# Nanobody variants against a Bacillota anti-sigma factor antagonist

Target, an anti-sigma factor antagonist from Bacillota: MEQNMEEYAIIDNYLCIKMPQEVDHHGAAGIRECADRLILDDKVKNIVFDFENTTFMDSSGLGIIIGRYRKISCFGGKVYAINTSERINRILKASGMSAIIEILA

Starting nanobody, numbered sequentially along the chain: QLQLVESGGGLVQPGGSLRLSCEASGSIFSDYIMAWYRQAPGKQRELVAWISTANSTAYADSVKGRFTISRDNAKNTVYLQMNSLRPEDTAIYYCAATRYSYELRPPHWGKGTPVTVSS

Modelled complex:
Amino acid sequence: MEQNMEEYAIIDNYLCIKMPQEVDHHGAAGIRECADRLILDDKVKNIVFDFENTTFMDSSGLGIIIGRYRKISCFGGKVYAINTSERINRILKASGMSAIIEILA
Amino acid sequence: QLQLVESGGGLVQPGGSLRLSCEASGSIFSDYIMAWYRQAPGKQRELVAWISTANSTAYADSVKGRFTISRDNAKNTVYLQMNSLRPEDTAIYYCAATRYSYELRPPHWGKGTPVTVSS
């Protein structure tokens, strides 16, 4: 229904997720379901959240990041963020996500 | 369809440098996440580095600090600058490309360019 859904790419054991424009309760639902399937089925070790299109993120969005971190950390995996705007950077840092996510230049 | 052609491989002494190039054609290069892989004889193909559409990069631990991946979207080309080369870097180096989609697709692969590091 909604065109503003997440998209995926895999390179080696990195799962790259292009996040939707609004990462909130509505935007997060598909990410949770589809990303978990890809993580388990494709033996992904690392996750990259790509915020190129993202202008808004709330606690539901932060929950997506935390949930995916918990799933892959059992395998020694890491979580990264790319293409973060100043606003998204502030949200990630203010929420304490620096401990679980590496923001790449 | 996207086509990838690697070049720049060759024979080099330990401690030397090489720059690999991979030129893409047949699709919109700027939409692709690009990567370099390598495969030594008798070993599995392994990731060396990748670069996102926005120039974010990641590297295998074995090459961090020695190799640099970069891209030039105007030339449809991705590069791998390899410095401080070691004999264990000997391999065929492959360029790979993938893009975001709603369903996963296998990456596009080049034919490879051989690199030999030997005294």

All structures and outcomes described here were computed, and none was measured in an experiment.

## Y102R

In the binder's CDR3, Y102 hydrogen-bonded to target Q3 and lay against E7. Replacing it with arginine gave a predicted gain, and this mutant became the running best. R102 rested on target M5 and E7 and engaged E6 through both a backbone hydrogen bond and a salt bridge. A long, positive side chain probably suited this acidic stretch.

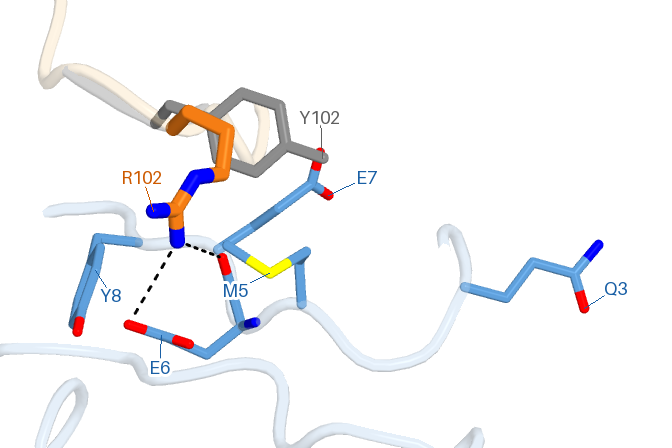
Y102R near target Q3, M5, E6 and E7, with the old side chain gray, the new one orange and target residues blue. Each close-up shows one of several predicted models, with close polar atoms joined by dashes; some don't hold up in repeat predictions, and the text doesn't count them.

## A58G and R102F

This mutant put glycine at CDR2 A58, which grazed target L104, and phenylalanine at R102, which engaged target M5, E6 and E7. It was inferior by the score and was dropped. G58 had no stable contact, while F102 still lay against M5 and E7 but made no bonds to E6. Losing the charge pair was a plausible cause, although glycine's flexibility may also have contributed.

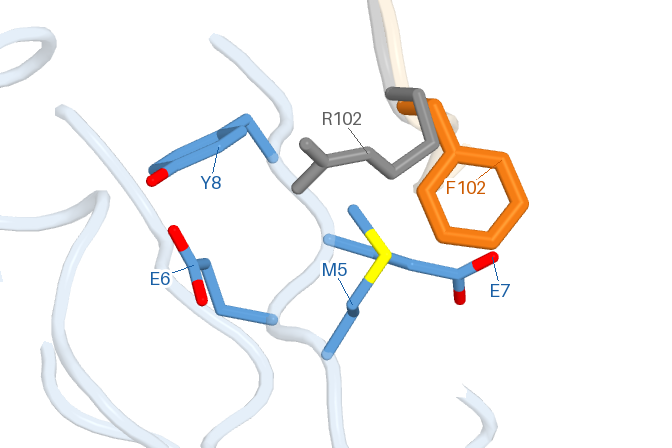
R102F beside target M5, E6, E7 and Y8.

## S52H and S101T

CDR2 S52, at the fringe of target I82 and N83, became histidine, and CDR3 S101, hydrogen-bonded backbone to backbone with target Y8, became threonine. The pair scored about level with the running best and was not kept. H52 leaned on I82, and T101 preserved the bond to Y8, as might be expected of a main-chain interaction.

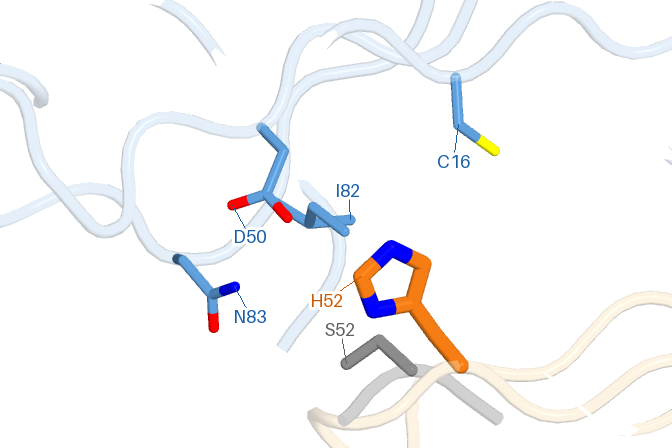
S52H with target C16, D50, I82 and N83.

## T57N and A58I

The CDR2 neighbours T57 and A58, each only brushing target L104, became asparagine and isoleucine. The mutant was superior by the score, and both edits were carried forward. N57 remained peripheral, whereas I58 nestled against target Y14, Y80 and L104. Filling this hydrophobic patch seemed the likelier explanation, but neither edit was tested alone.

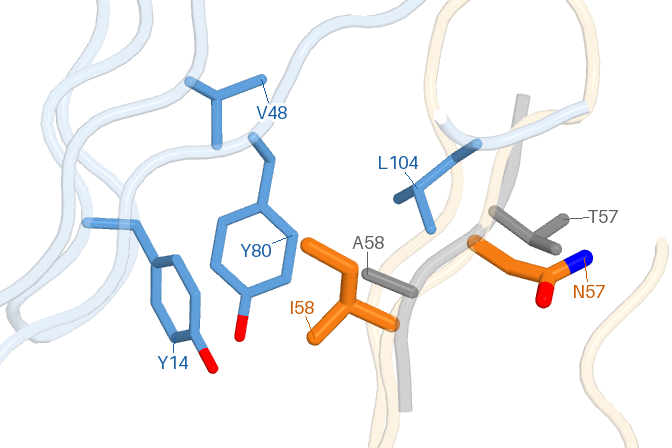
A58I and T57N near target Y14, V48, Y80 and L104.

## S56A

Alanine replaced CDR2 S56, which sat against target I82. The prediction hardly moved, so serine stayed. A56 kept the I82 contact, suggesting that the hydroxyl contributed little in this setting.

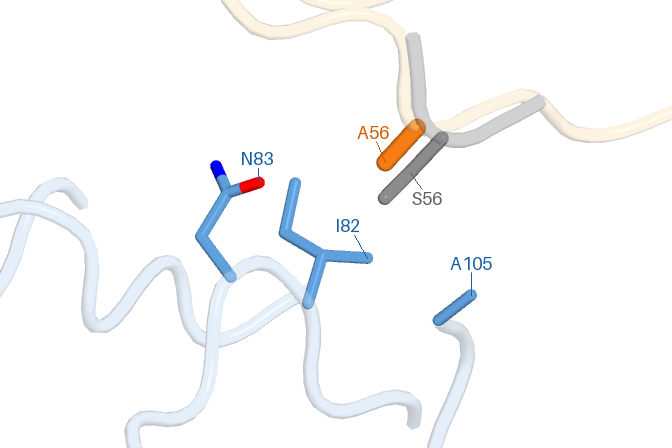
S56A beside target I82, N83 and A105.

## S56T

The same serine next to target I82 was changed to threonine. Neither a gain nor a loss was predicted, and the running best stood. T56 reached target L104 as well as I82, but the added methyl group apparently buried too little surface to matter.

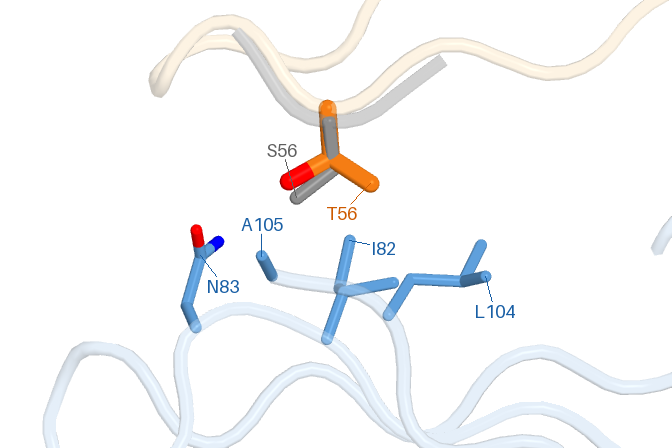
S56T with target I82, N83, L104 and A105.

## S52Y

Binder S52, in marginal contact with target I82 and N83, was enlarged to tyrosine. The mutant was comparable by the score and was set aside. Y52 hydrogen-bonded to target E52, while binder T53 lost its bond to that residue and binder N55 settled against target A105. One polar contact may simply have replaced another.

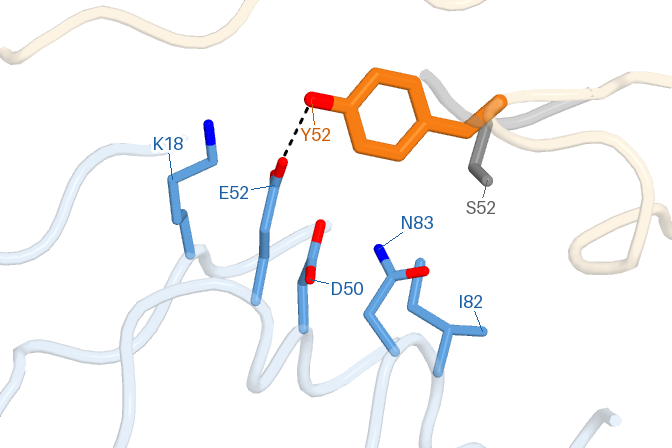
S52Y among target K18, D50, E52, I82 and N83.

## Y100Q

CDR3 Y100 lay across target E7, Y8, A9, C16, I17, K18 and D50, with a hydrogen bond to D50. Exchanging it for glutamine left the prediction essentially unchanged, and tyrosine was retained. Q100 covered only Y8, A9 and K18 but hydrogen-bonded to K18 and D50. Elsewhere, binder S56 gained a hydrogen bond to target N83, and binder R102 left target E7. The new polar contacts may have offset the smaller footprint.

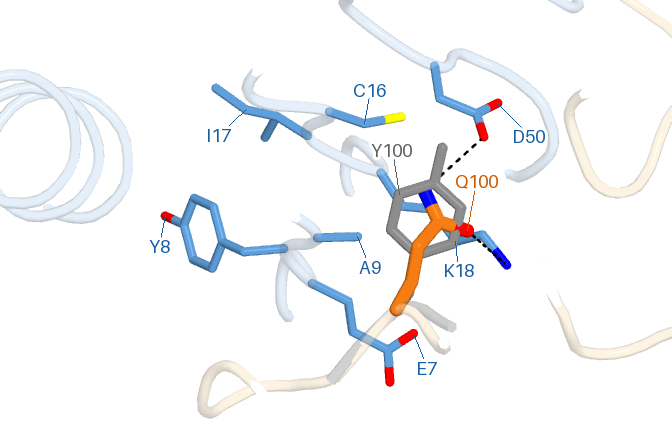
Y100Q against target E7, Y8, A9, C16, I17, K18 and D50.

## Y100D

Aspartate was next placed at binder Y100, whose ring spanned the target strands bearing Y8, C16 and D50. The predicted loss was large, and the edit was rejected. D100 formed a salt bridge with target K18 but kept none of the ring's packing. Binder R102 also lost its contact with target M5 and its bond to the E6 backbone, and binder T53 released target E52. Aspartate was probably too short to cover this surface, and its charge may have been unwelcome near target E7 and D50.

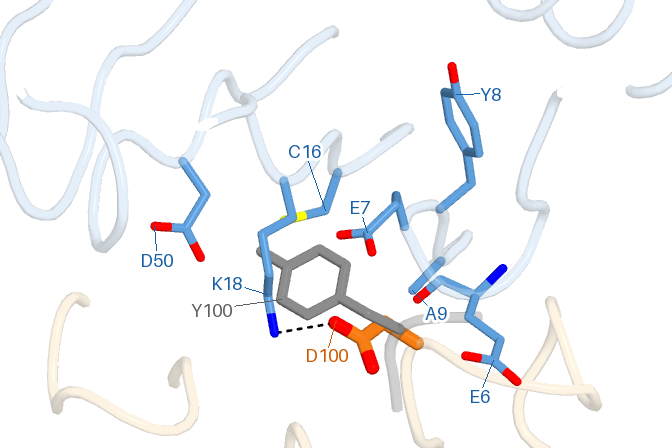
Y100D with target E6, E7, Y8, A9, C16, K18 and D50.

## R99L

CDR3 R99, which only skimmed target Y8 and A9, became leucine. The result was a near tie, leaving arginine in place. L99 was just as loosely associated with those residues, so the chemistry at this position probably mattered little to the interface.

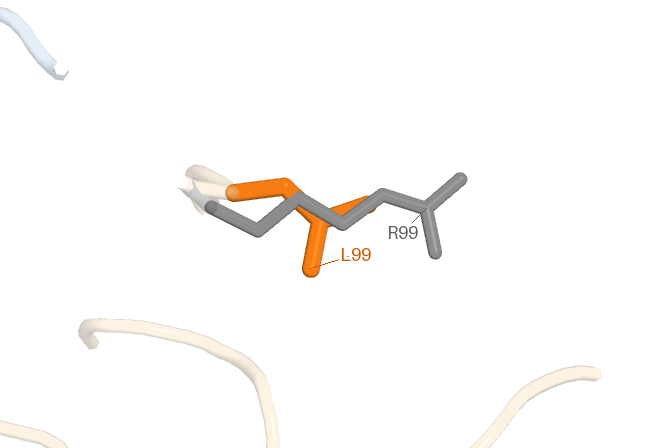
R99L, with no target residue close enough to be drawn.

## I33Y and W50D

Tyrosine replaced CDR1 I33, which touched target I11, and aspartate replaced CDR2 W50, which covered target I11, Y14, C16 and V48. This mutant was far inferior by the score and was discarded. It could not be placed reliably on the target, so its contacts were unknown. Trading a broad aromatic ring for a charge on a hydrophobic surface was probably costly, though crowding by Y33 could not be excluded.

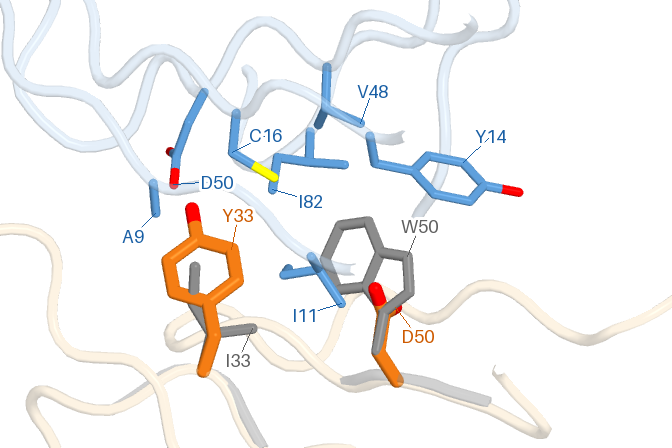
W50D and I33Y, overlaid on the earlier design's pose, near target I11, Y14, C16 and V48.

## S52H

Histidine was now tried alone at binder S52, still on the edge of target I82 and N83. No appreciable change was predicted, and serine remained. H52 lay against I82 and hydrogen-bonded to target D50, and binder A35 met target I11. However, binder T53 lost its bond to target E52 and binder R102 its contact with target E7, so the changes may have cancelled.

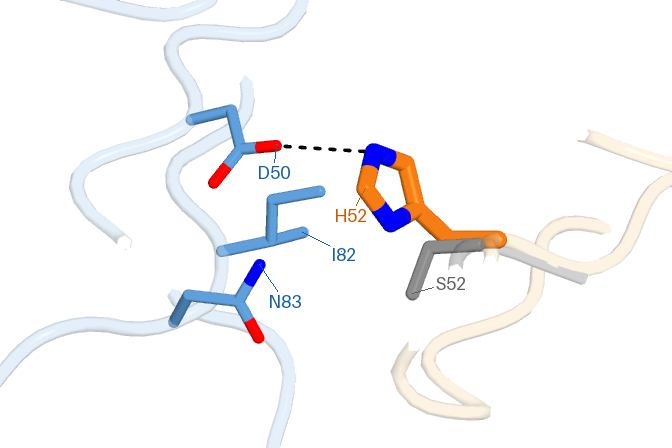
S52H beside target D50, I82 and N83.

## Y100M

Binder Y100, with its broad footprint and hydrogen bond to target D50, was changed to methionine. The mutant roughly matched the running best and was not adopted. M100 covered target E7, Y8, A9, C16, I17 and K18, but the D50 contact disappeared, as did the bond from binder T53 to target E52. Together with Y100Q, this suggested that a long, uncharged side chain could stand in for the ring.

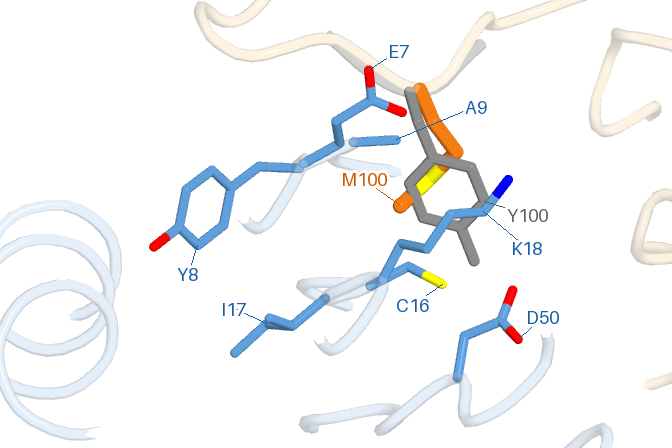
Y100M against target E7, Y8, A9, C16, I17, K18 and D50.

## L104M

The binder's own L104, in CDR3, rested on target Y8, A9, I10 and the helical residue L38. Methionine here made little difference to the score, so it was not carried forward. M104 touched only Y8 and I10, and binder T53 lost its bond to target E52. Hydrophobic cover of Y8 and I10 appeared sufficient.

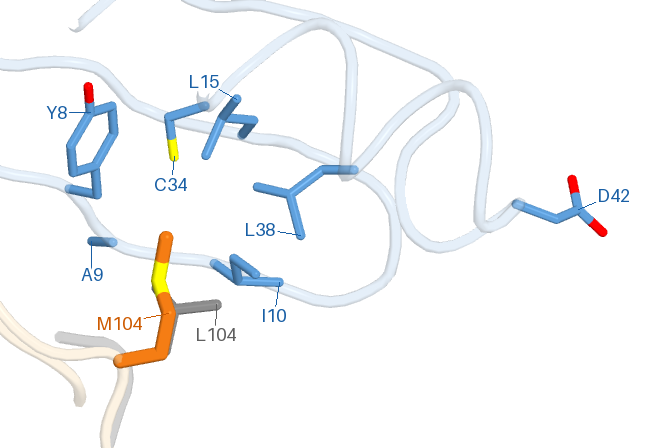
L104M in the binder, near target Y8, A9, I10 and L38.

## L104P

Proline then replaced the same leucine over target Y8, A9, I10 and L38. A predicted gain made this mutant the running best. P104 retained Y8, I10 and L38, and neighbouring binder E103 gained a salt bridge with target R37. Binder T53, Y100 and R102 lost contacts with target E52, I17 and E7, respectively. Because proline restricts the backbone, it may have held CDR3 in a shape that presented E103 to the target's helix.

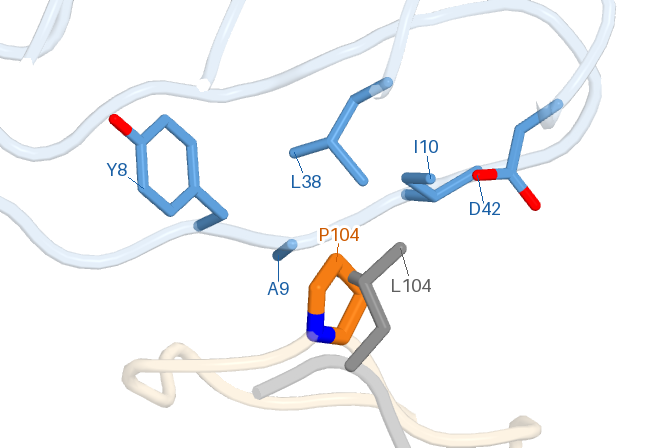
L104P in the binder, with target Y8, A9, I10, L38 and D42.

## S52T and R102T

Threonine replaced both binder S52, which grazed target I82, and binder R102, which lay on target M5 and bonded to E6. The outcome was a predicted loss, and neither edit was kept. T52 sat more firmly against I82, but T102 only brushed target M5, E7 and Y8. Since other substitutions at position 52 had been neutral, losing the bonds to E6 was the likelier cause, although the edits were not separated.

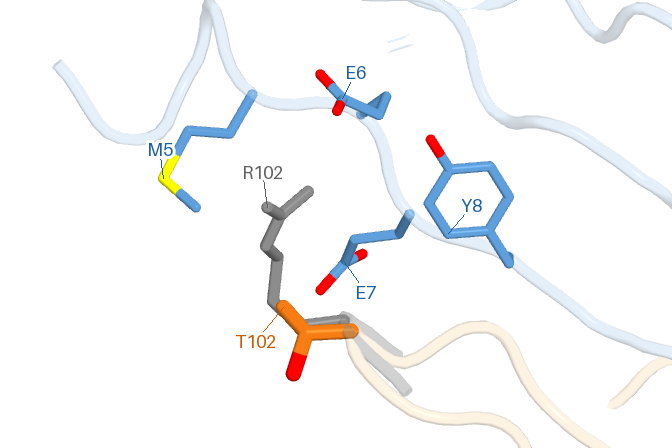
R102T beside target M5, E6, E7 and Y8.

## The design with Y102R, T57N, A58I and L104P

The best design overall carried these four edits. It was far superior to the start by the score, and its interface was predicted with confidence.

Final sequence: QLQLVESGGGLVQPGGSLRLSCEASGSIFSDYIMAWYRQAPGKQRELVAWISTANSNIYADSVKGRFTISRDNAKNTVYLQMNSLRPEDTAIYYCAATRYSREPRPPHWGKGTPVTVSS

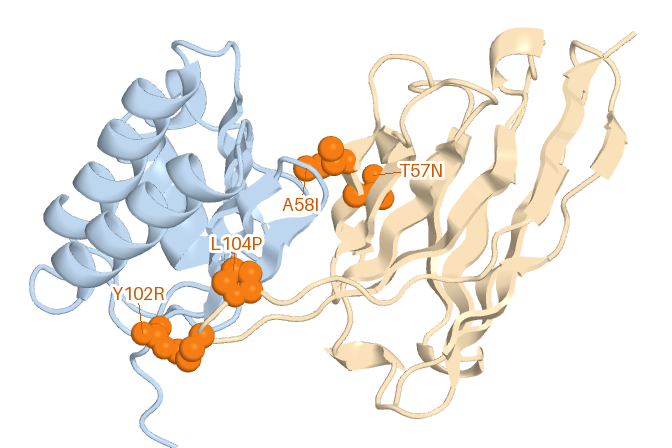
The whole final complex, with the target pale blue, the binder pale orange and side chains that differ from the start as orange spheres.

## What this target wants from a binder

The predictions favored hydrophobic cover for the target's strands. Binder W50 lay over target I11, Y14, C16 and V48, flanked by binder I33, L47 and T98. Binder I58, introduced together with N57, extended that cover to target Y80 and L104, while framework Y37 bonded to the backbone of target D12.

In CDR3, the predictions favored a long or aromatic uncharged residue at 100, a backbone at 101 paired with target Y8, and arginine at 102 facing target E6. Proline was preferred at 104, with binder E103 reaching target R37. Binder positions 52, 56 and 99 tolerated substitution without a predicted gain.

The changes to avoid, by these predictions, were aspartate at 100, the combination of I33Y and W50D, and probably any loss of the positive charge at 102. An added hydrogen bond or salt bridge did not by itself ensure a predicted gain, and had to be weighed against the contacts it displaced.